Student: The target is a conserved domain protein from Streptococcus parauberis. Where does our minibinder sit on it?

Target: MIKMRKLLISGAALTTSLGLMLISDTQTVVAEGQTPAVVAPGPVTGRQVIVTSNYRKDTTIMDIGIQLGADLQGGSQAKINLLDANKQVINTIDYTLASGQGKMTAWFDMKGYPAGQYSIQVTISDRKGNETVEADPFTYPLN

Starting binder: NEEILPFDNRNYDEKELADGYQTMGATPDGPYAQPIRGNYSEKKLLKIIARLTGIPESRIKILEIKTKKDYQIVYFRKKDESDQ

Co-folded model of the target and the binder:
């Protein structure tokens, strides 16, 4: 059961393809952390980007949490892509984080897309470059 | 009714929005939904949304603005080629 939303700090979710969560969250899906994921405890550092994704309970909405390491908190641009099974971008959320911000959430309502496999790709850009993370694939509709 | 999906508050954690937490949502065809802390005119909200998303103001159609005590939720979509 993918965990969700104790979005106290943002990042409602955890990703399994890259290191995951931070902050005393263990790899459990308890009330606060996330995760079918292997969770790396500790703060997000450097230019690390942590992306988590989970269906919101009893909905067709894919919740996405994004946490940035300290070196990405100088005013980054986030590009959050929804990819289909052929890796084609079929929707995008663009968002400008303020200086000092290290977290945000986003969501895609999947209602209306064809049945199939999908994934989330997040690129965080600043003056020094880009950091791209792709979360594990998920299926719509949820079985 | 399939063309315009009602947004309910479960699509947002309103406490996080009210505490200045940054979030944004999208559907296959829009609308997008963006909370903004403050109480701004539609003209100013359009500029804010354009800055946050990078979408030119001319390509943004605001559909609804829900006003709460300390913030607004702006529902909008990108204009397609057929919008006048």
């Amino acid at each position: 059961m993918i965990k969700m939303r104790k979005l106290l700090i943002s990042g409602a979710a955890l990703t399994t393809s890259l290191g995951l969560m931070l902050i005393s969250d263990t790899q459990t899906v308890v009330a606060e952390g996330q995760t079918p994921a292997v969770v790396a405890p500790g703060p997000v550092t450097g230019r690390q980007v942590i992306v988590t994704s989970n269906y919101r309970k009893d909905t067709t909405i894919m919740d996405i949490g994004i946490q940035l390491g300290a070196d990405l908190q100088g005013g980054s641009q986030a590009k959050i892509n929804l990819l289909d099974a052929n890796k084609q971008v079929i929707n995008t959320i663009d968002y400008t984080l303020a200086s000092g911000q290290g977290k945000m959430t986003a969501w895609f309502d999947m209602k209306g897309y064809p049945a199939g496999q999908y994934s989330i790709q997040v690129t965080i850009s600043d003056r020094k470059g880009n950091e791209t993370v792709e979360a594990d694939p998920f299926t719509y509709p949820l079985n | 009714n399939e063309e315009i999906l009602p947004f309910d508050n479960r699509n947002y954690d309103e406490k996080e929005l009210a505490d200045g937490y940054q979030t944004m949502g999208a559907t296959p065809d829009g609308p997008y939904a963006q909370p903004i802390r403050g109480n701004y005119s539609e003209k100013k909200l359009l500029k804010i949304i354009a800055r946050l998303t990078g979408i030119p103001e001319s390509r943004i159609k605001i559909l609804e603005i829900k006003t709460k005590k300390d913030y607004q939720i702006v529902y909008f979509r990108k204009k397609d080629e057929s919008d006048q």

Tutor: The site is mostly strands, including target Ile93, Tyr95 and Thr105 through Asp109, with a loop carrying Gly112 and Tyr113. The binder's first strand pairs with the target backbone around Trp107. Every structure here is modelled, and every effect on binding comes from a computed interface score rather than an experiment.

Student: What happens when we edit binder proline 28 to arginine?

Tutor: Pro28, in a loop, rests against target Gly112 and Tyr113. The variant is predicted to bind far better and becomes the incumbent, the design that later edits build on. Arg28 keeps those contacts and hydrogen-bonds to the Gly112 backbone, which proline cannot do. That bond may explain the gain, although the binder also shifts and loses some contacts with target Thr105.

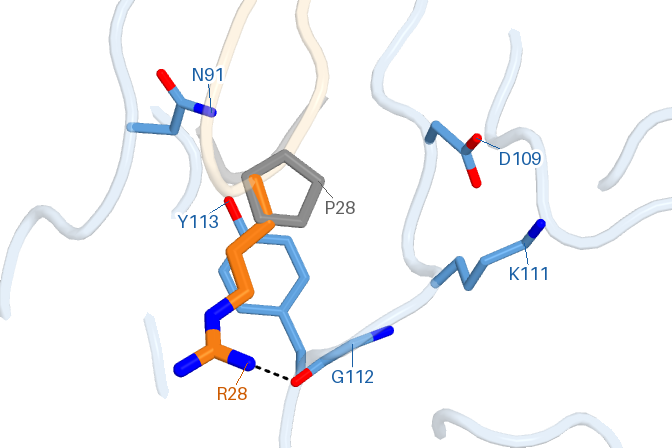
Proline 28 to arginine, with the old side chain gray, the new one orange, and target residues, including Gly112 and Tyr113, blue. Here and below, any dashes link polar atoms that lie close in one sampled model; the description keeps to bonds found in a majority of the models.

Student: And threonine 23 to leucine?

Tutor: This loop threonine hydrogen-bonds to target Thr105 and lies against it and Ala106. The variant comes out behind in the prediction. Leucine touches both and reaches target Trp107, but the extra contact apparently cannot replace the hydrogen bond.

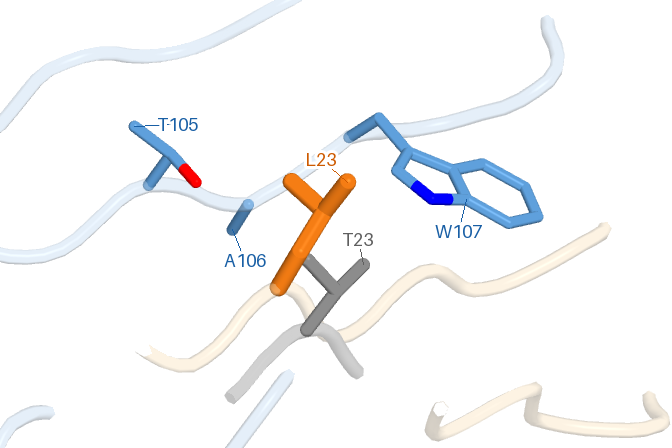
Threonine 23 to leucine, beside target Thr105, Ala106 and Trp107.

Student: What about glycine 25 to leucine?

Tutor: Gly25, in the first strand, only grazes target Ile93 and Trp107. Leucine makes a far poorer predicted binder, with no reliable placement on the target. The paired strands probably leave little room for a bulky side chain here.

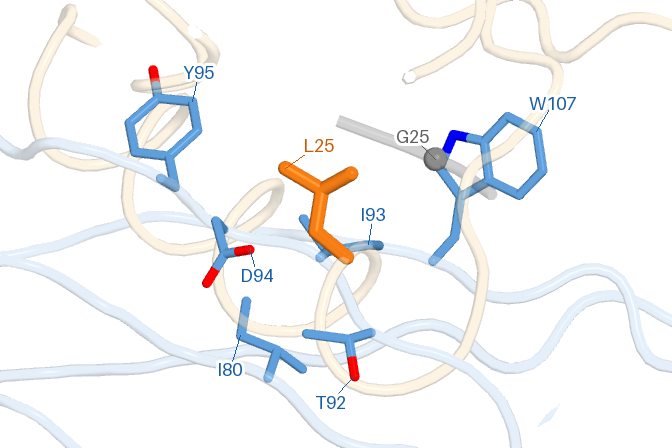
Glycine 25 to leucine, overlaid on the earlier pose, with target Ile93, Tyr95 and Trp107.

Student: Next door, how does methionine 24 to glutamate fare?

Tutor: Met24 nestles against target Ile93 and Tyr95 while its backbone pairs with Trp107. This variant is far inferior by the score, and its position is uncertain. Burying a charge against that hydrophobic patch is likely costly.

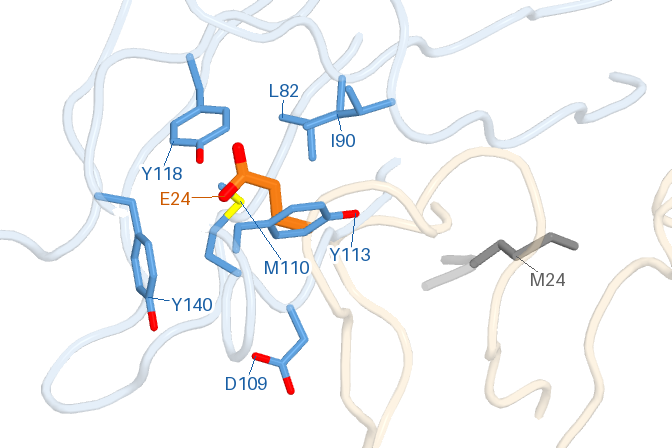
Methionine 24 to glutamate, overlaid on the earlier pose, with target Asp109, Met110 and Tyr113.

Student: And leucine 52 to asparagine, in the second helix?

Tutor: Leu52 leans on target Tyr95 and hydrogen-bonds to Thr96 through its backbone. The prediction is about level, so the incumbent stays. Asn52 still touches Tyr95, now hydrogen-bonding to it, and keeps the backbone pairing with Thr96. Gains and losses across the shifted interface may cancel.

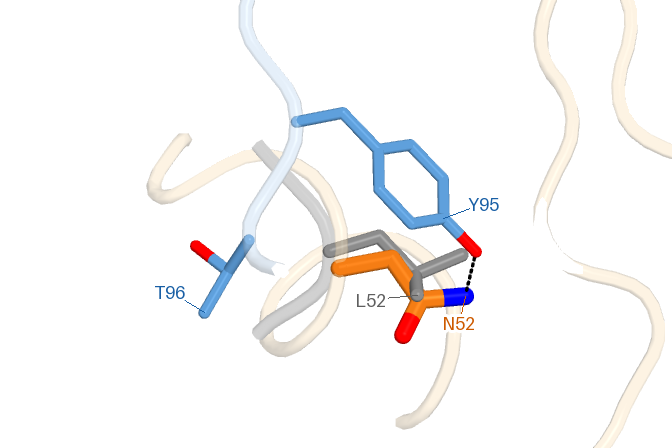
Leucine 52 to asparagine, beside target Tyr95 and Thr96.

Student: What does methionine 24 to valine do?

Tutor: It again replaces the side chain lying on target Ile93 and Tyr95. The variant is predicted to bind far worse, and no dependable arrangement emerges. Hydrophobicity alone seems insufficient, since short, branched valine lacks methionine's reach and flexibility.

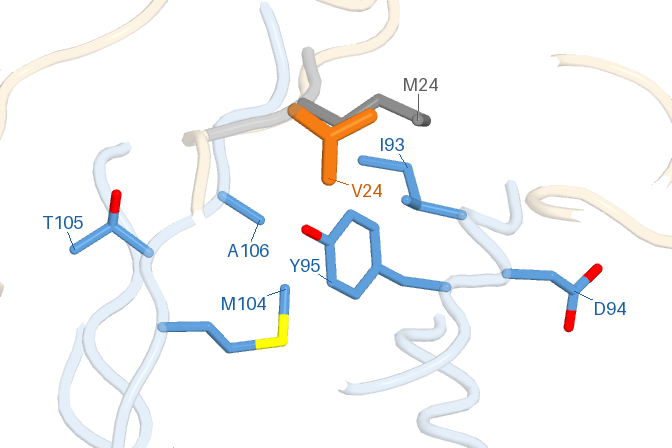
Methionine 24 to valine, with target Ile93, Tyr95 and Met104.

Student: How about tyrosine 12 to tryptophan?

Tutor: Tyr12, in the first helix, has no consistent target contact. Tryptophan gives a poorer predicted binder. It just brushes target Trp107 as the binder moves, and the contacts don't explain the decline.

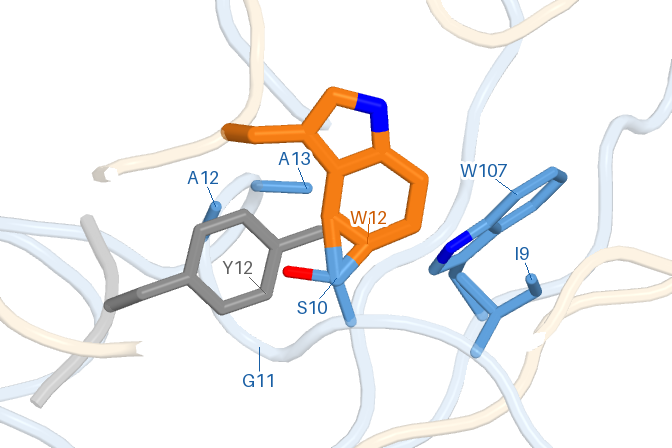
Tyrosine 12 to tryptophan, with the old binder overlaid on the new pose, near target Ile9 through Ala13 and Trp107.

Student: And tyrosine 12 to arginine?

Tutor: This puts a charge where tyrosine has no steady partner on the target. It comes out behind in the prediction. Arginine finds no partner either, so tyrosine may matter within the binder's own fold.

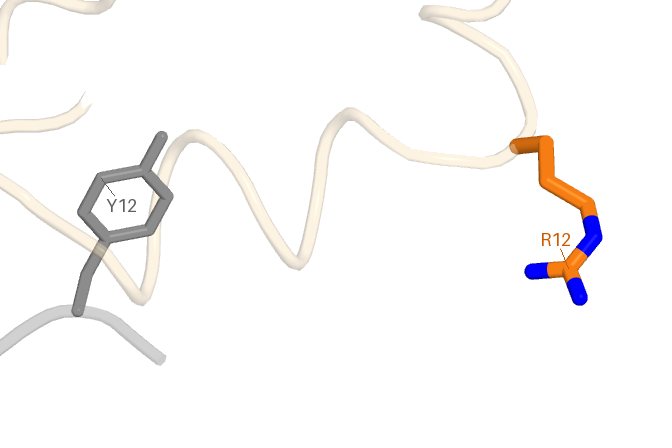
Tyrosine 12 to arginine, with the old binder overlaid on the new pose and no target residue near enough to draw.

Student: What about threonine 53 to glutamate?

Tutor: Thr53, in the second helix, lightly touches target Asp94, Tyr95 and Thr96. The variant falls far behind in the prediction and cannot be placed with confidence. A longer, negative side chain may crowd this spot or repel Asp94.

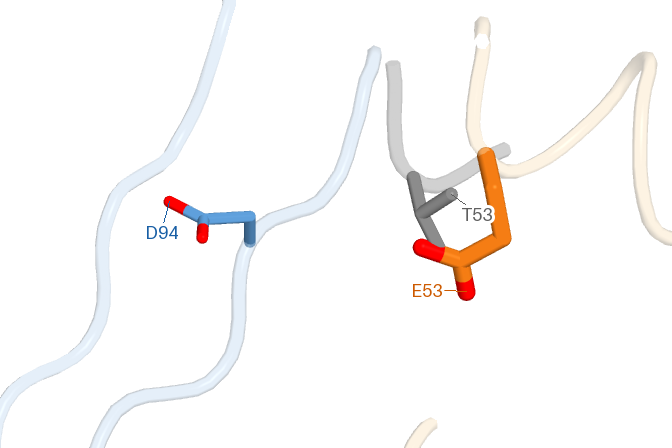
Threonine 53 to glutamate, near target Asp94.

Student: And leucine 17 to glutamine?

Tutor: Leu17 sits in the first helix without lasting target contact. By the score, this variant is far inferior. Gln17 skims target Thr105 in a shifted pose, which hardly explains the drop. Perhaps leucine supports the binder's internal packing.

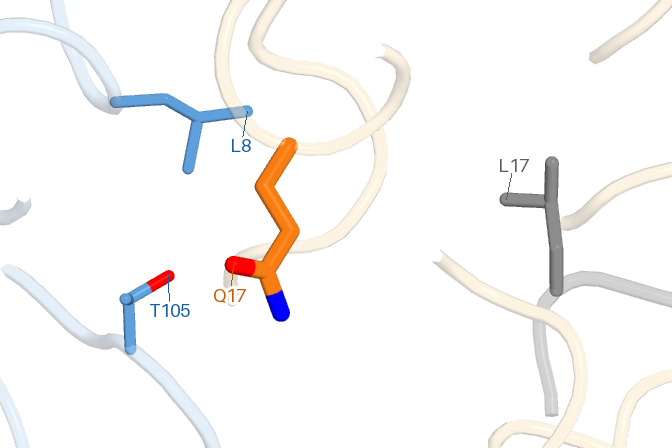
Leucine 17 to glutamine, with the old binder overlaid on the new pose, near target Leu8 and Thr105.

Student: How does alanine 33 to valine fare?

Tutor: Ala33, in the second strand, rests on target Trp107. The variant is a better predicted binder and becomes the incumbent, retaining Arg28. Valine plausibly covers more of the tryptophan ring. The binder also resettles, bringing its Ile4 against Trp107 and its Tyr12 against target Thr105.

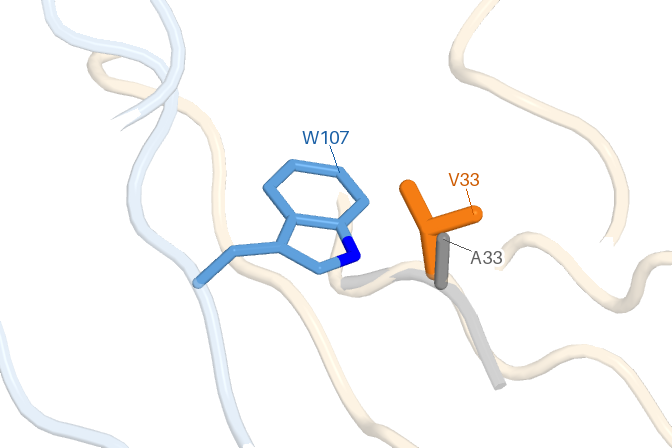
Alanine 33 to valine, beside target Trp107.

Student: With Val33 in place, what does threonine 23 to leucine do?

Tutor: Thr23 still touches and hydrogen-bonds to target Thr105. The variant is predicted to bind worse. Leucine only grazes target Thr105 and Trp107, and binder Ile4 leaves Trp107. The missing hydroxyl is again the likely cost.

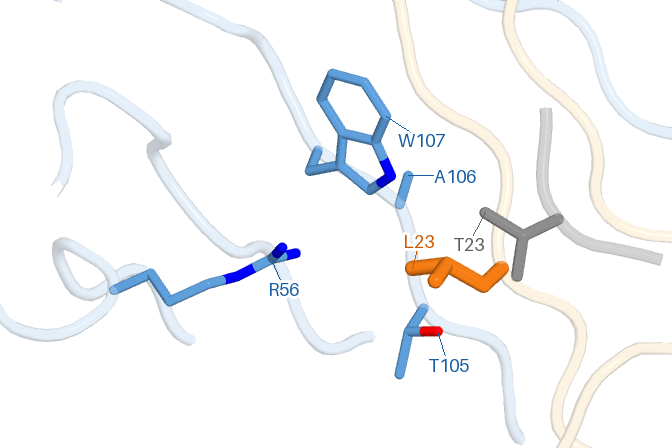
Threonine 23 to leucine, with target Arg56, Thr105 and Trp107.

Student: And methionine 24 to phenylalanine?

Tutor: Met24 spans target Ile93 and Tyr95 in this incumbent too. Phenylalanine comes out far behind in the prediction. It keeps the Ile93 contact and backbone pairing with target Trp107 but loses Tyr95. Taken with glutamate and valine, this suggests the patch needs a long, flexible, nonpolar side chain.

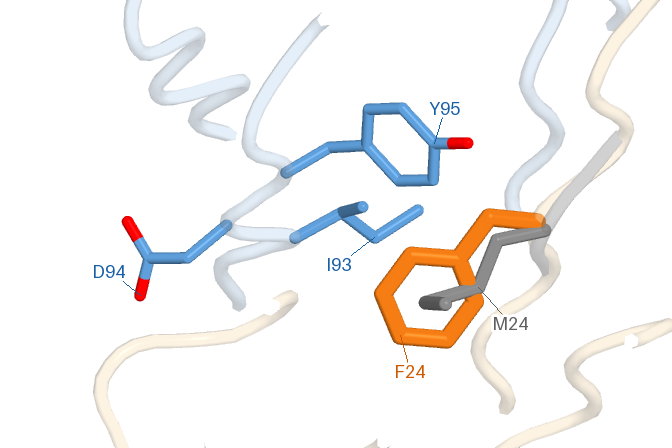
Methionine 24 to phenylalanine, beside target Ile93, Asp94 and Tyr95.

Student: What about tyrosine 21 to aspartate?

Tutor: Tyr21, in a loop, lies against target Gln101. The variant is superior by the score, so Asp21 joins Arg28 and Val33 in the incumbent. Aspartate makes no steady target contact, and binder Ile4 and Tyr12 lose theirs, so the contacts don't explain the gain. Aspartate might suit the loop's shape or attract target Lys103 from a distance.

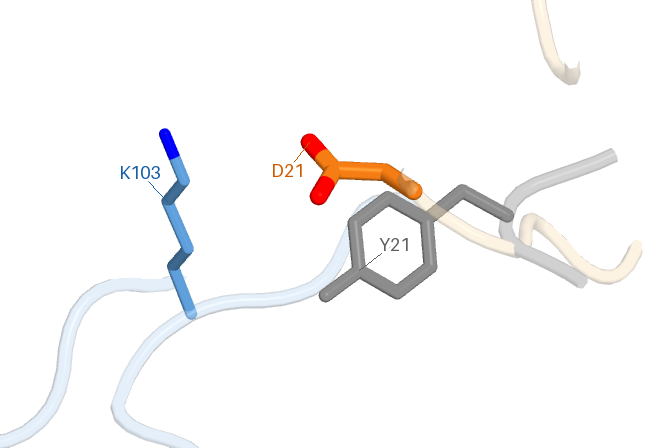
Tyrosine 21 to aspartate, with the old binder overlaid on the new pose, near target Lys103.

Student: Now that the loop carries Asp21, how does threonine 23 to leucine fare?

Tutor: Here Thr23 hydrogen-bonds to target Thr105 and touches it and Ala106. The variant is a far poorer predicted binder. Leucine still rests on Thr105, but the hydrogen bond and Ala106 contact disappear. That bond is lost in every background, making it the likeliest common cause.

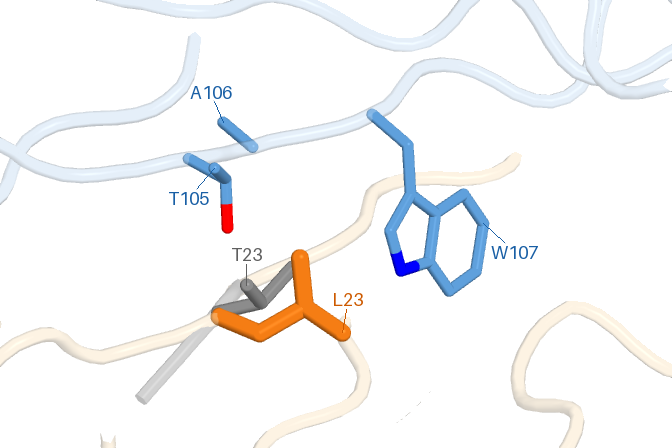
Threonine 23 to leucine, near target Thr105, Ala106 and Trp107.

Student: And alanine 26 to lysine?

Tutor: Ala26, in the first strand, tucks against target Ile93 and Phe108, its backbone pairing with Trp107 and Asp109. The variant is predicted to bind far worse. Lysine keeps all that and adds hydrogen bonds to target Asn91 and the Thr92 backbone, so the contacts alone don't explain it. Confining a long, charged side chain there may cost more than those bonds return.

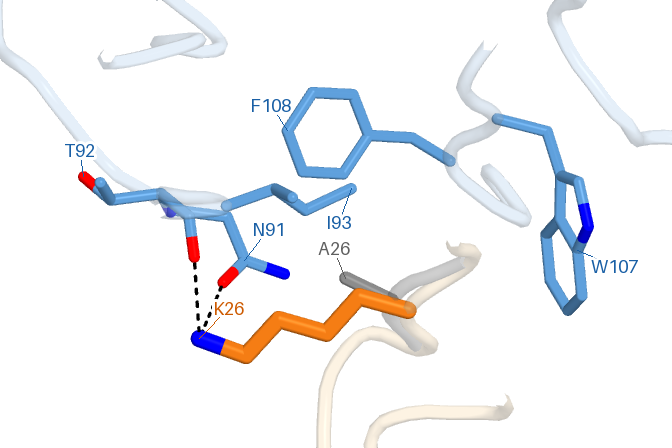
Alanine 26 to lysine, with target Asn91, Thr92, Ile93 and Phe108.

Student: Which design is best overall?

Tutor: The one combining proline 28 to arginine, alanine 33 to valine and tyrosine 21 to aspartate. It is predicted to bind far better than the start, with a confidently modelled interface.

Final binder: NEEILPFDNRNYDEKELADGDQTMGATRDGPYVQPIRGNYSEKKLLKIIARLTGIPESRIKILEIKTKKDYQIVYFRKKDESDQ

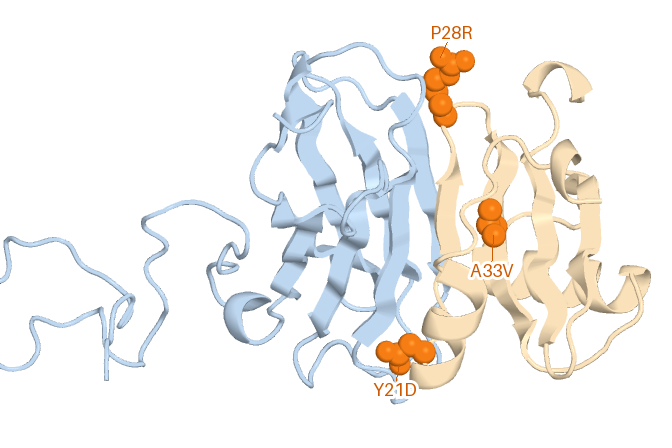
The final complex, with the target pale blue, the binder pale orange, and side chains that differ from the start as orange spheres.

Student: So what does this target want from a binder?

Tutor: The predictions favor a binder strand paired with target Trp107 and Asp109, carrying flexible, nonpolar Met24 against target Ile93 and Tyr95, followed by small Gly25 and Ala26. Around it, they favor Thr23 hydrogen-bonding to target Thr105, Arg28 reaching the target's Gly112 backbone, Val33 on Trp107, and aspartate over tyrosine at binder position 21. The final model also has salt bridges from binder Glu16 to target Arg56 and from binder Lys78 to target Asp94, though no edit tests them.

Binder position 52 accepts leucine or asparagine. The predictions discourage bulk at 25 or 26, charged, short or rigid replacements at 24, leucine at 23, and glutamate at 53. They also favor keeping binder Tyr12 and Leu17, even though neither steadily touches the target in the final model.